Biochemist: The target is a prophage protein: MTEANLQRNNYEGLCLAPDSFANNIHDLLCAVVVLQMSDNDAIKRTGDEVLEFARCYAEAAAEKELSS

The starting nanobody, numbered sequentially, is: QVQLVESGGGSVQAGGSLRLSCAASGRTSNIFSMAWFRQAPGKERENVAVIGLRLGETYYAESVKGRFTISRDNAKNTVYLQMNSLKPEDTAVYYCAAWQLQIGPGGSISLEDYWGQGTQVTVSS

A model of the two together, with the target as the first chain:
Amino acid sequence: MTEANLQRNNYEGLCLAPDSFANNIHDLLCAVVVLQMSDNDAIKRTGDEVLEFARCYAEAAAEKELSS
Amino acid sequence: QVQLVESGGGSVQAGGSLRLSCAASGRTSNIFSMAWFRQAPGKERENVAVIGLRLGETYYAESVKGRFTISRDNAKNTVYLQMNSLKPEDTAVYYCAAWQLQIGPGGSISLEDYWGQGTQVTVSS
């Protein structure tokens, strides 16, 4: 199980399996909200980058479901 | 566990140009943005420019728009700051910064920041 997850996980420690996806996307989006509220433009822009990462993670998880 | 190494600082006459470099090394996966900050004597450190490493979008402080350009090397975690039409007001220590997404056990997520030691830029009138 753990080794299979490591082989399928292209998102640097985030499992693509549906069981984990909901919790991971929740945590990513919570991080985005906090970052985008910052008065520091560098931190705010980092929030935009984390949001794009979350979108790509969701896309990868969806593609995995379609290819199985 | 990311190290940032700045280079390219120095002294120039007003109207001149300099190009700063910042190379990231170590465990560099999930670095999501890099930025340049500066701090002049007696002033607070201020953001100068930001580049997002996935989207490629940029941000500039109003005081440097049209004169400074942040860019990246796609093959490396290296960013550059091209500084043109330099003014004495641009004199400062310039710092490179990076933000990395850390993913812990159970999927916990935190954002870590890393900073270089800074490089002096001096613009003479």

Every structure and effect here comes from prediction rather than measurement.

The first step is F32D/A35V. What happens?

Structural biologist: In CDR1, F32 rests against target E49, V50 and F53, while A35 grazes target A42. Computed binding is about level, so the starting design stays. The variant cannot be placed reliably, and the mutations' separate effects are unknown.

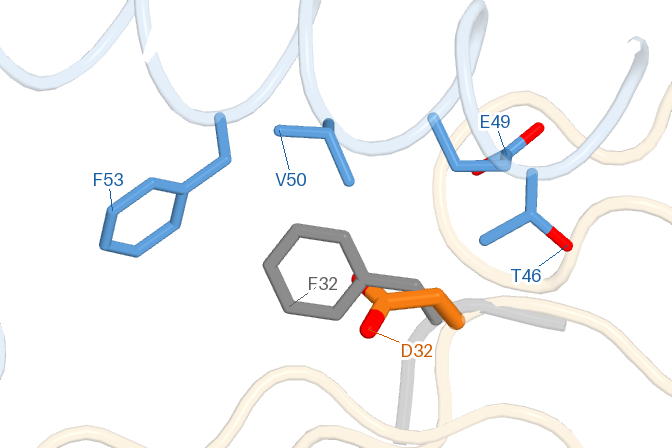
F32D beside target E49, V50 and F53, with the old side chain gray, the new one orange and target residues blue. In every panel, a dashed line is a polar contact in that particular model; the text goes by what most predictions agree on, which may be fewer bonds.

Biochemist: What about W99R in CDR3?

Structural biologist: The tryptophan covers target A42, I43 and T46. Computed binding goes down from the start. The new contacts are uncertain, but a charge probably suits this largely nonpolar patch poorly.

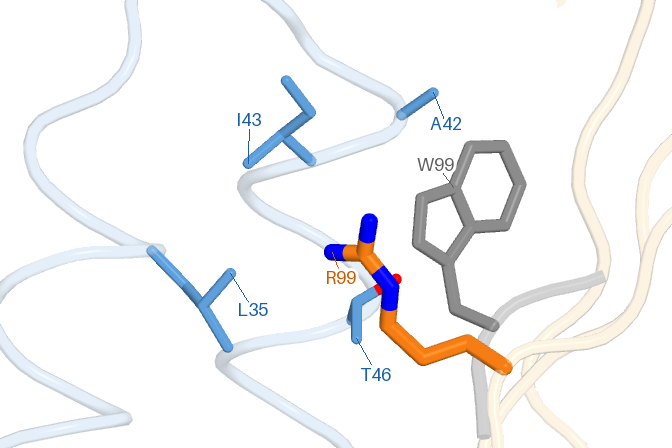
W99R with target L35, A42, I43 and T46.

Biochemist: And W99P, at that same patch?

Structural biologist: The predicted effect is negative. No dependable pose emerges, though proline presumably cannot replace the broad surface of tryptophan.

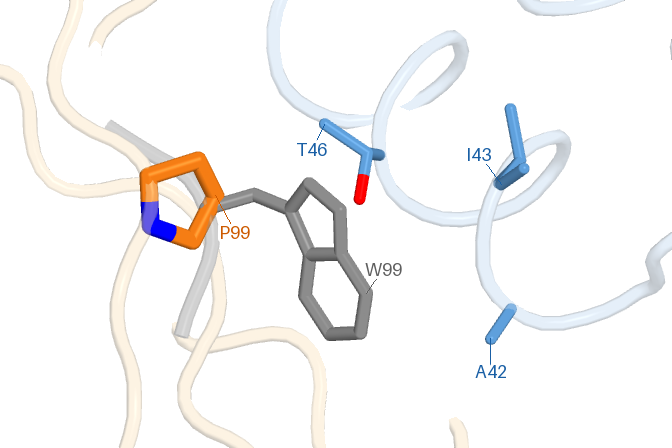
W99P with target A42, I43 and T46.

Biochemist: What does N30G do in CDR1?

Structural biologist: N30 only brushes target E12 and F53. The mutation is predicted to diminish binding. Such light contacts don't explain that, and the new arrangement is unclear.

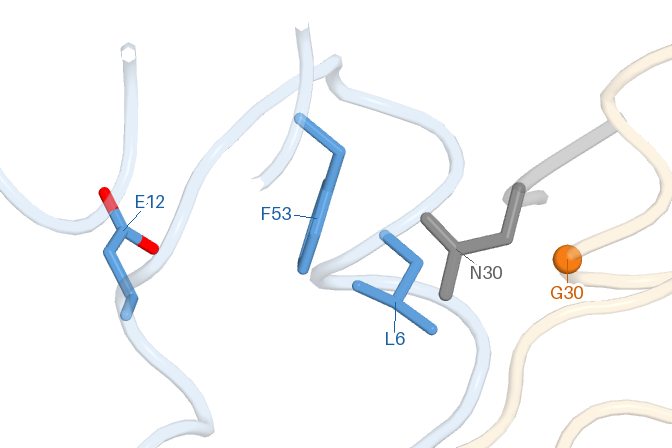
N30G near target L6, E12 and F53.

Biochemist: How about L55Y/L101K?

Structural biologist: L55 in CDR2 lies against target E49 and E52, with a backbone hydrogen bond to E49. L101 in CDR3 meets target L28 and F53. Computed binding falls. Lysine may be unwelcome among those hydrophobic partners, but the pose is uncertain and either mutation could be responsible.

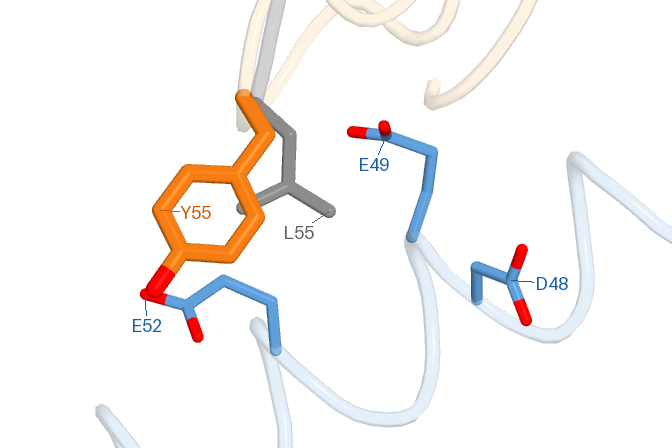
L55Y overlaid on the earlier pose, with target D48, E49 and E52.

Biochemist: What comes of S29R/S33R in CDR1?

Structural biologist: S29 has no consistent partner, whereas S33 touches target T46 and hydrogen bonds to it. The pair has a negative predicted effect. Arginine might crowd the target at T46, although there is no trustworthy pose and neither mutation is isolated.

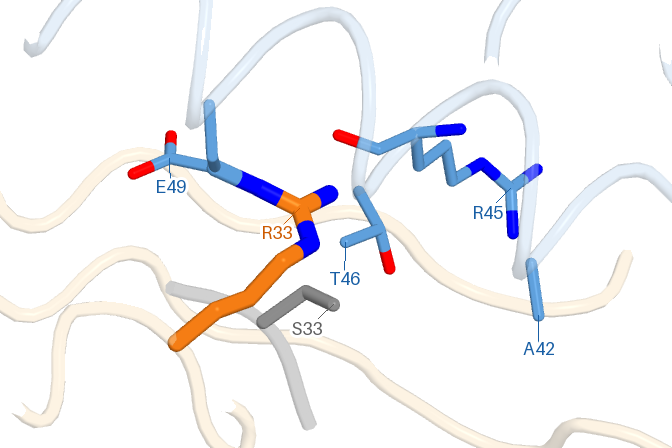
S33R with target A42, R45, T46 and E49.

Biochemist: And F32K, replacing the ring against target E49, V50 and F53?

Structural biologist: Computed binding drops, with the lysine's placement unresolved. Lost hydrophobic packing is at most a partial explanation, since F32D/A35V also removes the ring and holds level.

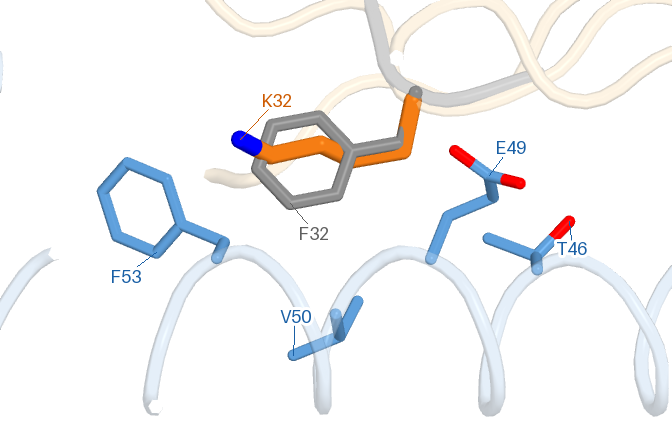
F32K overlaid on the earlier pose, with target E49, V50 and F53.

Biochemist: What about G107N in CDR3?

Structural biologist: The glycine makes glancing contact with target N24. Asparagine is predicted to diminish binding. Its contacts are unknown; perhaps the loop needs glycine's small size or backbone freedom.

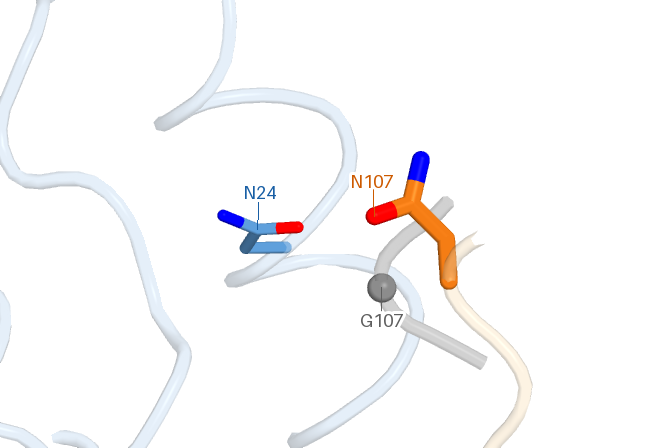
G107N overlaid on the earlier pose, with target N24.

Biochemist: How does F32H/W99Q fare?

Structural biologist: The original rings cover target E49, V50 and F53, and target A42, I43 and T46, respectively. Computed binding goes down. The complex is poorly defined, but these more polar replacements may together give up nonpolar packing along the helix.

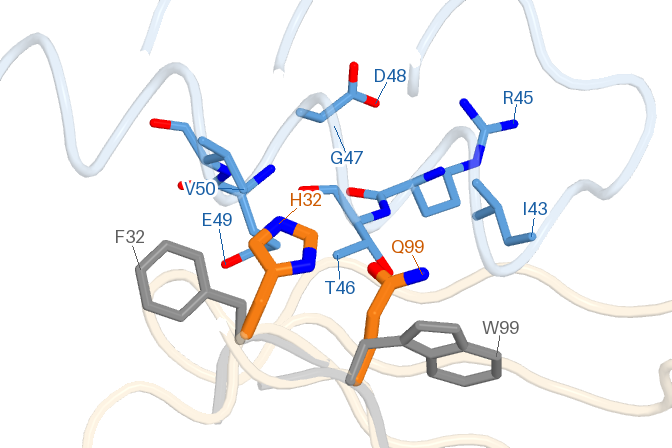
F32H/W99Q overlaid on the earlier pose, with target I43, T46, E49 and V50.

Biochemist: And V50K/Y59F in CDR2?

Structural biologist: Binder V50 sits against target A42 and R45, and Y59 touches and hydrogen bonds to target D41. The predicted effect is negative, leaving the start as the best design so far. Without a reliable pose, repulsion between lysine and target R45 and loss of the tyrosine hydroxyl both remain plausible causes.

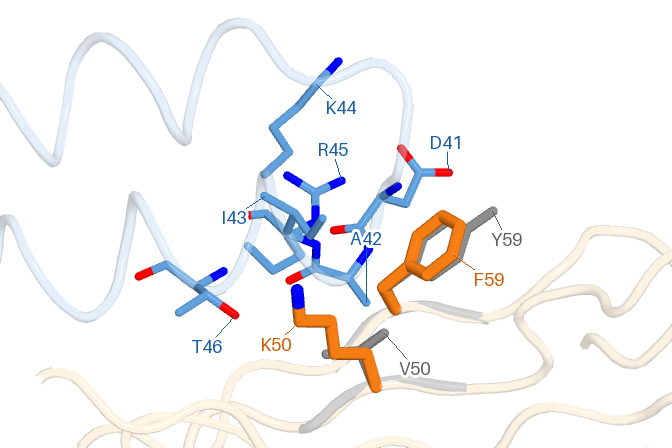
V50K/Y59F overlaid on the earlier pose, with target D41, A42 and R45.

Biochemist: What does L55F do on its own?

Structural biologist: It replaces the leucine against target E49 and E52, and computed binding declines. The ring's position is uncertain, but it may fit those side chains less well than a branched leucine.

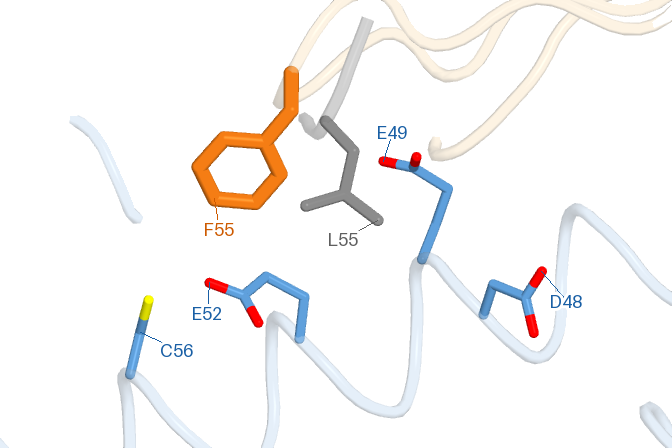
L55F with target D48, E49 and E52.

Biochemist: What about S108R in CDR3?

Structural biologist: The serine has no lasting contact with the target. Computed binding goes up, and S108R is carried forward. Arginine finds no steady partner either, though framework F37 now reaches target N40. The local contacts don't explain the gain.

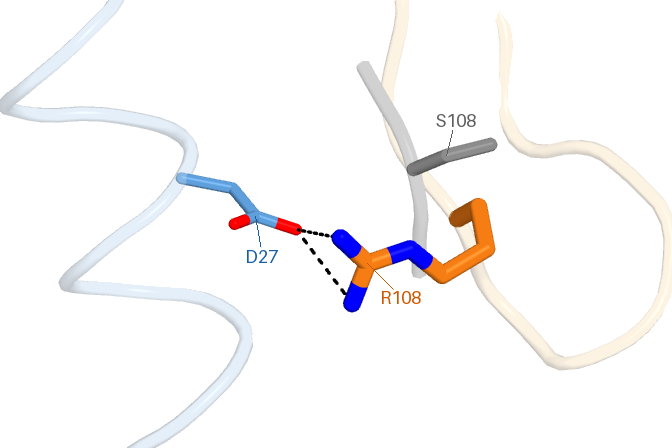
S108R with target D27.

Biochemist: And adding G56R in CDR2?

Structural biologist: G56 just skims target E49. The mutation is predicted to boost binding and joins S108R in the best design so far. Arginine also only skims E49, but binder L53 gains a backbone hydrogen bond to that glutamate, suggesting an indirect benefit through the loop's shape.

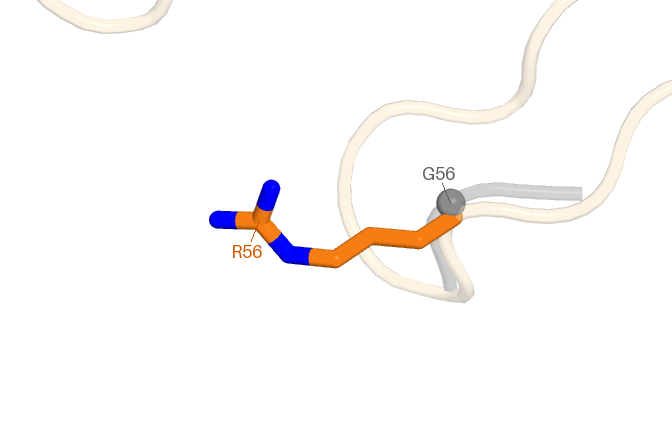
G56R, with no target residue near enough to draw.

Biochemist: On that background, what does F32V/L55F do?

Structural biologist: F32 contacts target E49, V50 and F53; L55 contacts target D48, E49 and E52, with its backbone bond to E49. The predicted effect is negative, so neither mutation stays. F55 keeps leucine's contacts, while V32 retains only E49. Binder N47 gains target A42 and binder L101 gains target V50, apparently without compensating. Lost packing at position 32 may matter, but L55F alone is already unfavorable in the starting design.

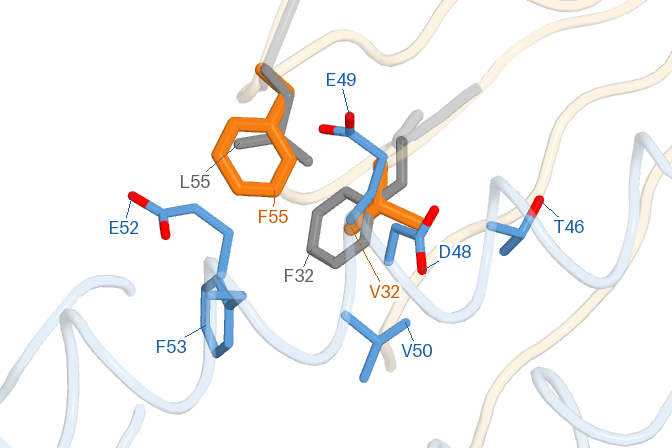
F32V/L55F with target D48, E49, V50, E52 and F53.

Biochemist: How about S33L, at the serine that hydrogen bonds to target T46?

Structural biologist: Computed binding falls sharply, and no clear pose remains. Leucine removes the hydroxyl and adds bulk. Together with S29R/S33R, this suggests a tight spot suited to a small polar residue.

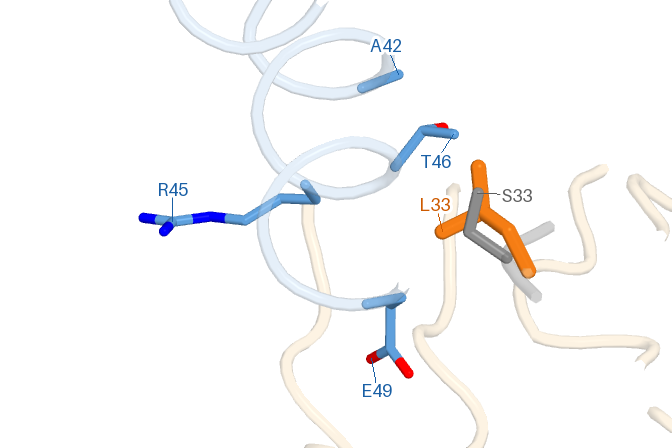
S33L with target A42, R45, T46 and E49.

Biochemist: What happens with R54V/I109L?

Structural biologist: R54 in CDR2 hydrogen bonds to target Y11, forms a salt bridge with E12, leans on F53 and makes a backbone hydrogen bond to E49. I109 in CDR3 touches target L14 and L28. The predicted effect is strongly positive, and both mutations are kept.

V54 preserves the backbone bond and rests against target E49 and E52. L109 keeps isoleucine's partners and adds target N24 and D27, with a backbone hydrogen bond to D27. Elsewhere, binder N30 hydrogen bonds to the backbone of target E12, binder N47 meets target A42, and binder L101 trades target F53 for L14. Binder F32 loses target E49, and binder I103 loses target L14. The smaller valine and differently branched leucine may let the loops settle better, but neither can take the credit alone.

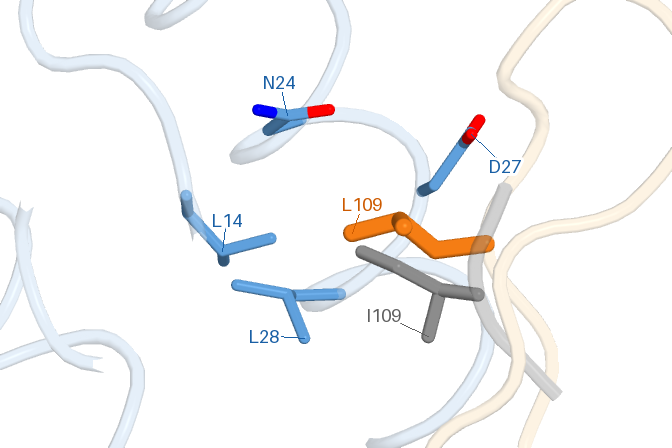
I109L with target L14, N24, D27 and L28.

Biochemist: From there, what about F32V/W99R?

Structural biologist: F32 now covers target V50 and F53, and W99 still covers target A42, I43 and T46. Computed binding plunges relative to the best design so far. The new contacts can't be assigned, but removing both rings probably strips away much of the hydrophobic packing.

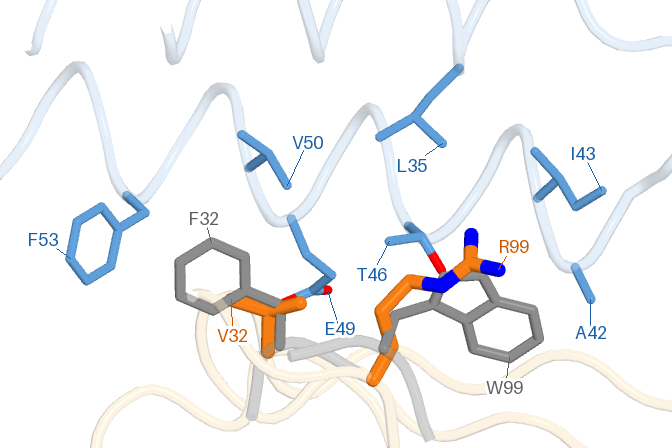
F32V/W99R with target A42, I43, T46, V50 and F53.

Biochemist: And W99P on this background, where the tryptophan has those same partners?

Structural biologist: It is predicted to diminish binding greatly. Proline reaches only target T46. Binder F37 loses target N40 and A42, and binder L111 loses target V50, although binder Y59 gains target D41. Tryptophan seems both to fill the patch and to support neighboring contacts.

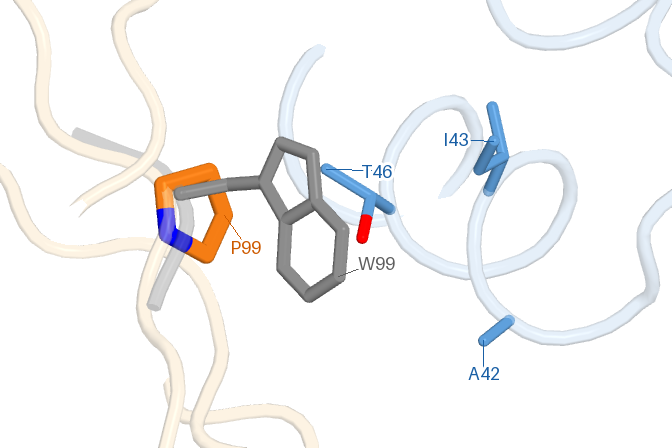
W99P beside target A42, I43 and T46.

Biochemist: What does V54T do?

Structural biologist: Valine lies against target E49 and E52, with its backbone bond to E49. Computed binding goes down, so valine stays. Threonine keeps those contacts and adds a hydrogen bond to E49, which may not repay the cost of taking its hydroxyl out of water.

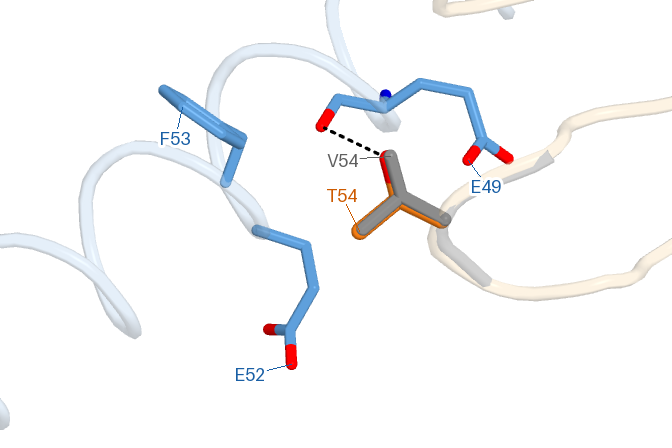
V54T with target E49, E52 and F53.

Biochemist: Which design is best overall?

Structural biologist: R54V/G56R/S108R/I109L, with a confidently modelled interface and computed binding far above the start: QVQLVESGGGSVQAGGSLRLSCAASGRTSNIFSMAWFRQAPGKERENVAVIGLVLRETYYAESVKGRFTISRDNAKNTVYLQMNSLKPEDTAVYYCAAWQLQIGPGGRLSLEDYWGQGTQVTVSS

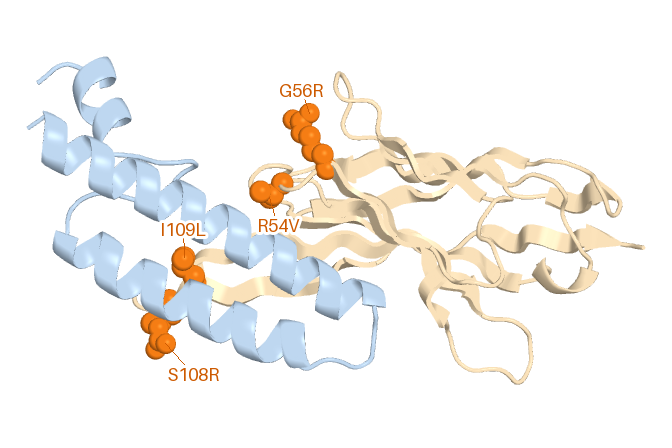
The final complex, with the target pale blue, the binder pale orange and the mutated side chains as orange spheres.

Biochemist: So what does this target want from a binder?

Structural biologist: The predictions favor nonpolar packing along its helices, supported by backbone hydrogen bonds. The clearest preferences are tryptophan at binder position 99, over target A42, I43 and T46, and a small polar serine at 33, against target T46. Binder F32 covers target V50 and F53, though the need for its ring is less certain. In CDR2, L53, V54 and L55 all make backbone hydrogen bonds to target E49, with aliphatic side chains favored at 54 and 55.

In CDR3, leucines at 101, 109 and 111 together cover target L14, L28, L35 and V50. Arginine is favored at binder positions 56 and 108, and in the final model R108 forms a salt bridge with target D27.

The predictions argue against arginine or proline at binder position 99, bulk at 33, lysine at 32, an aromatic ring at 55 and threonine at 54, and they favor keeping N30 and G107 despite their light initial contacts.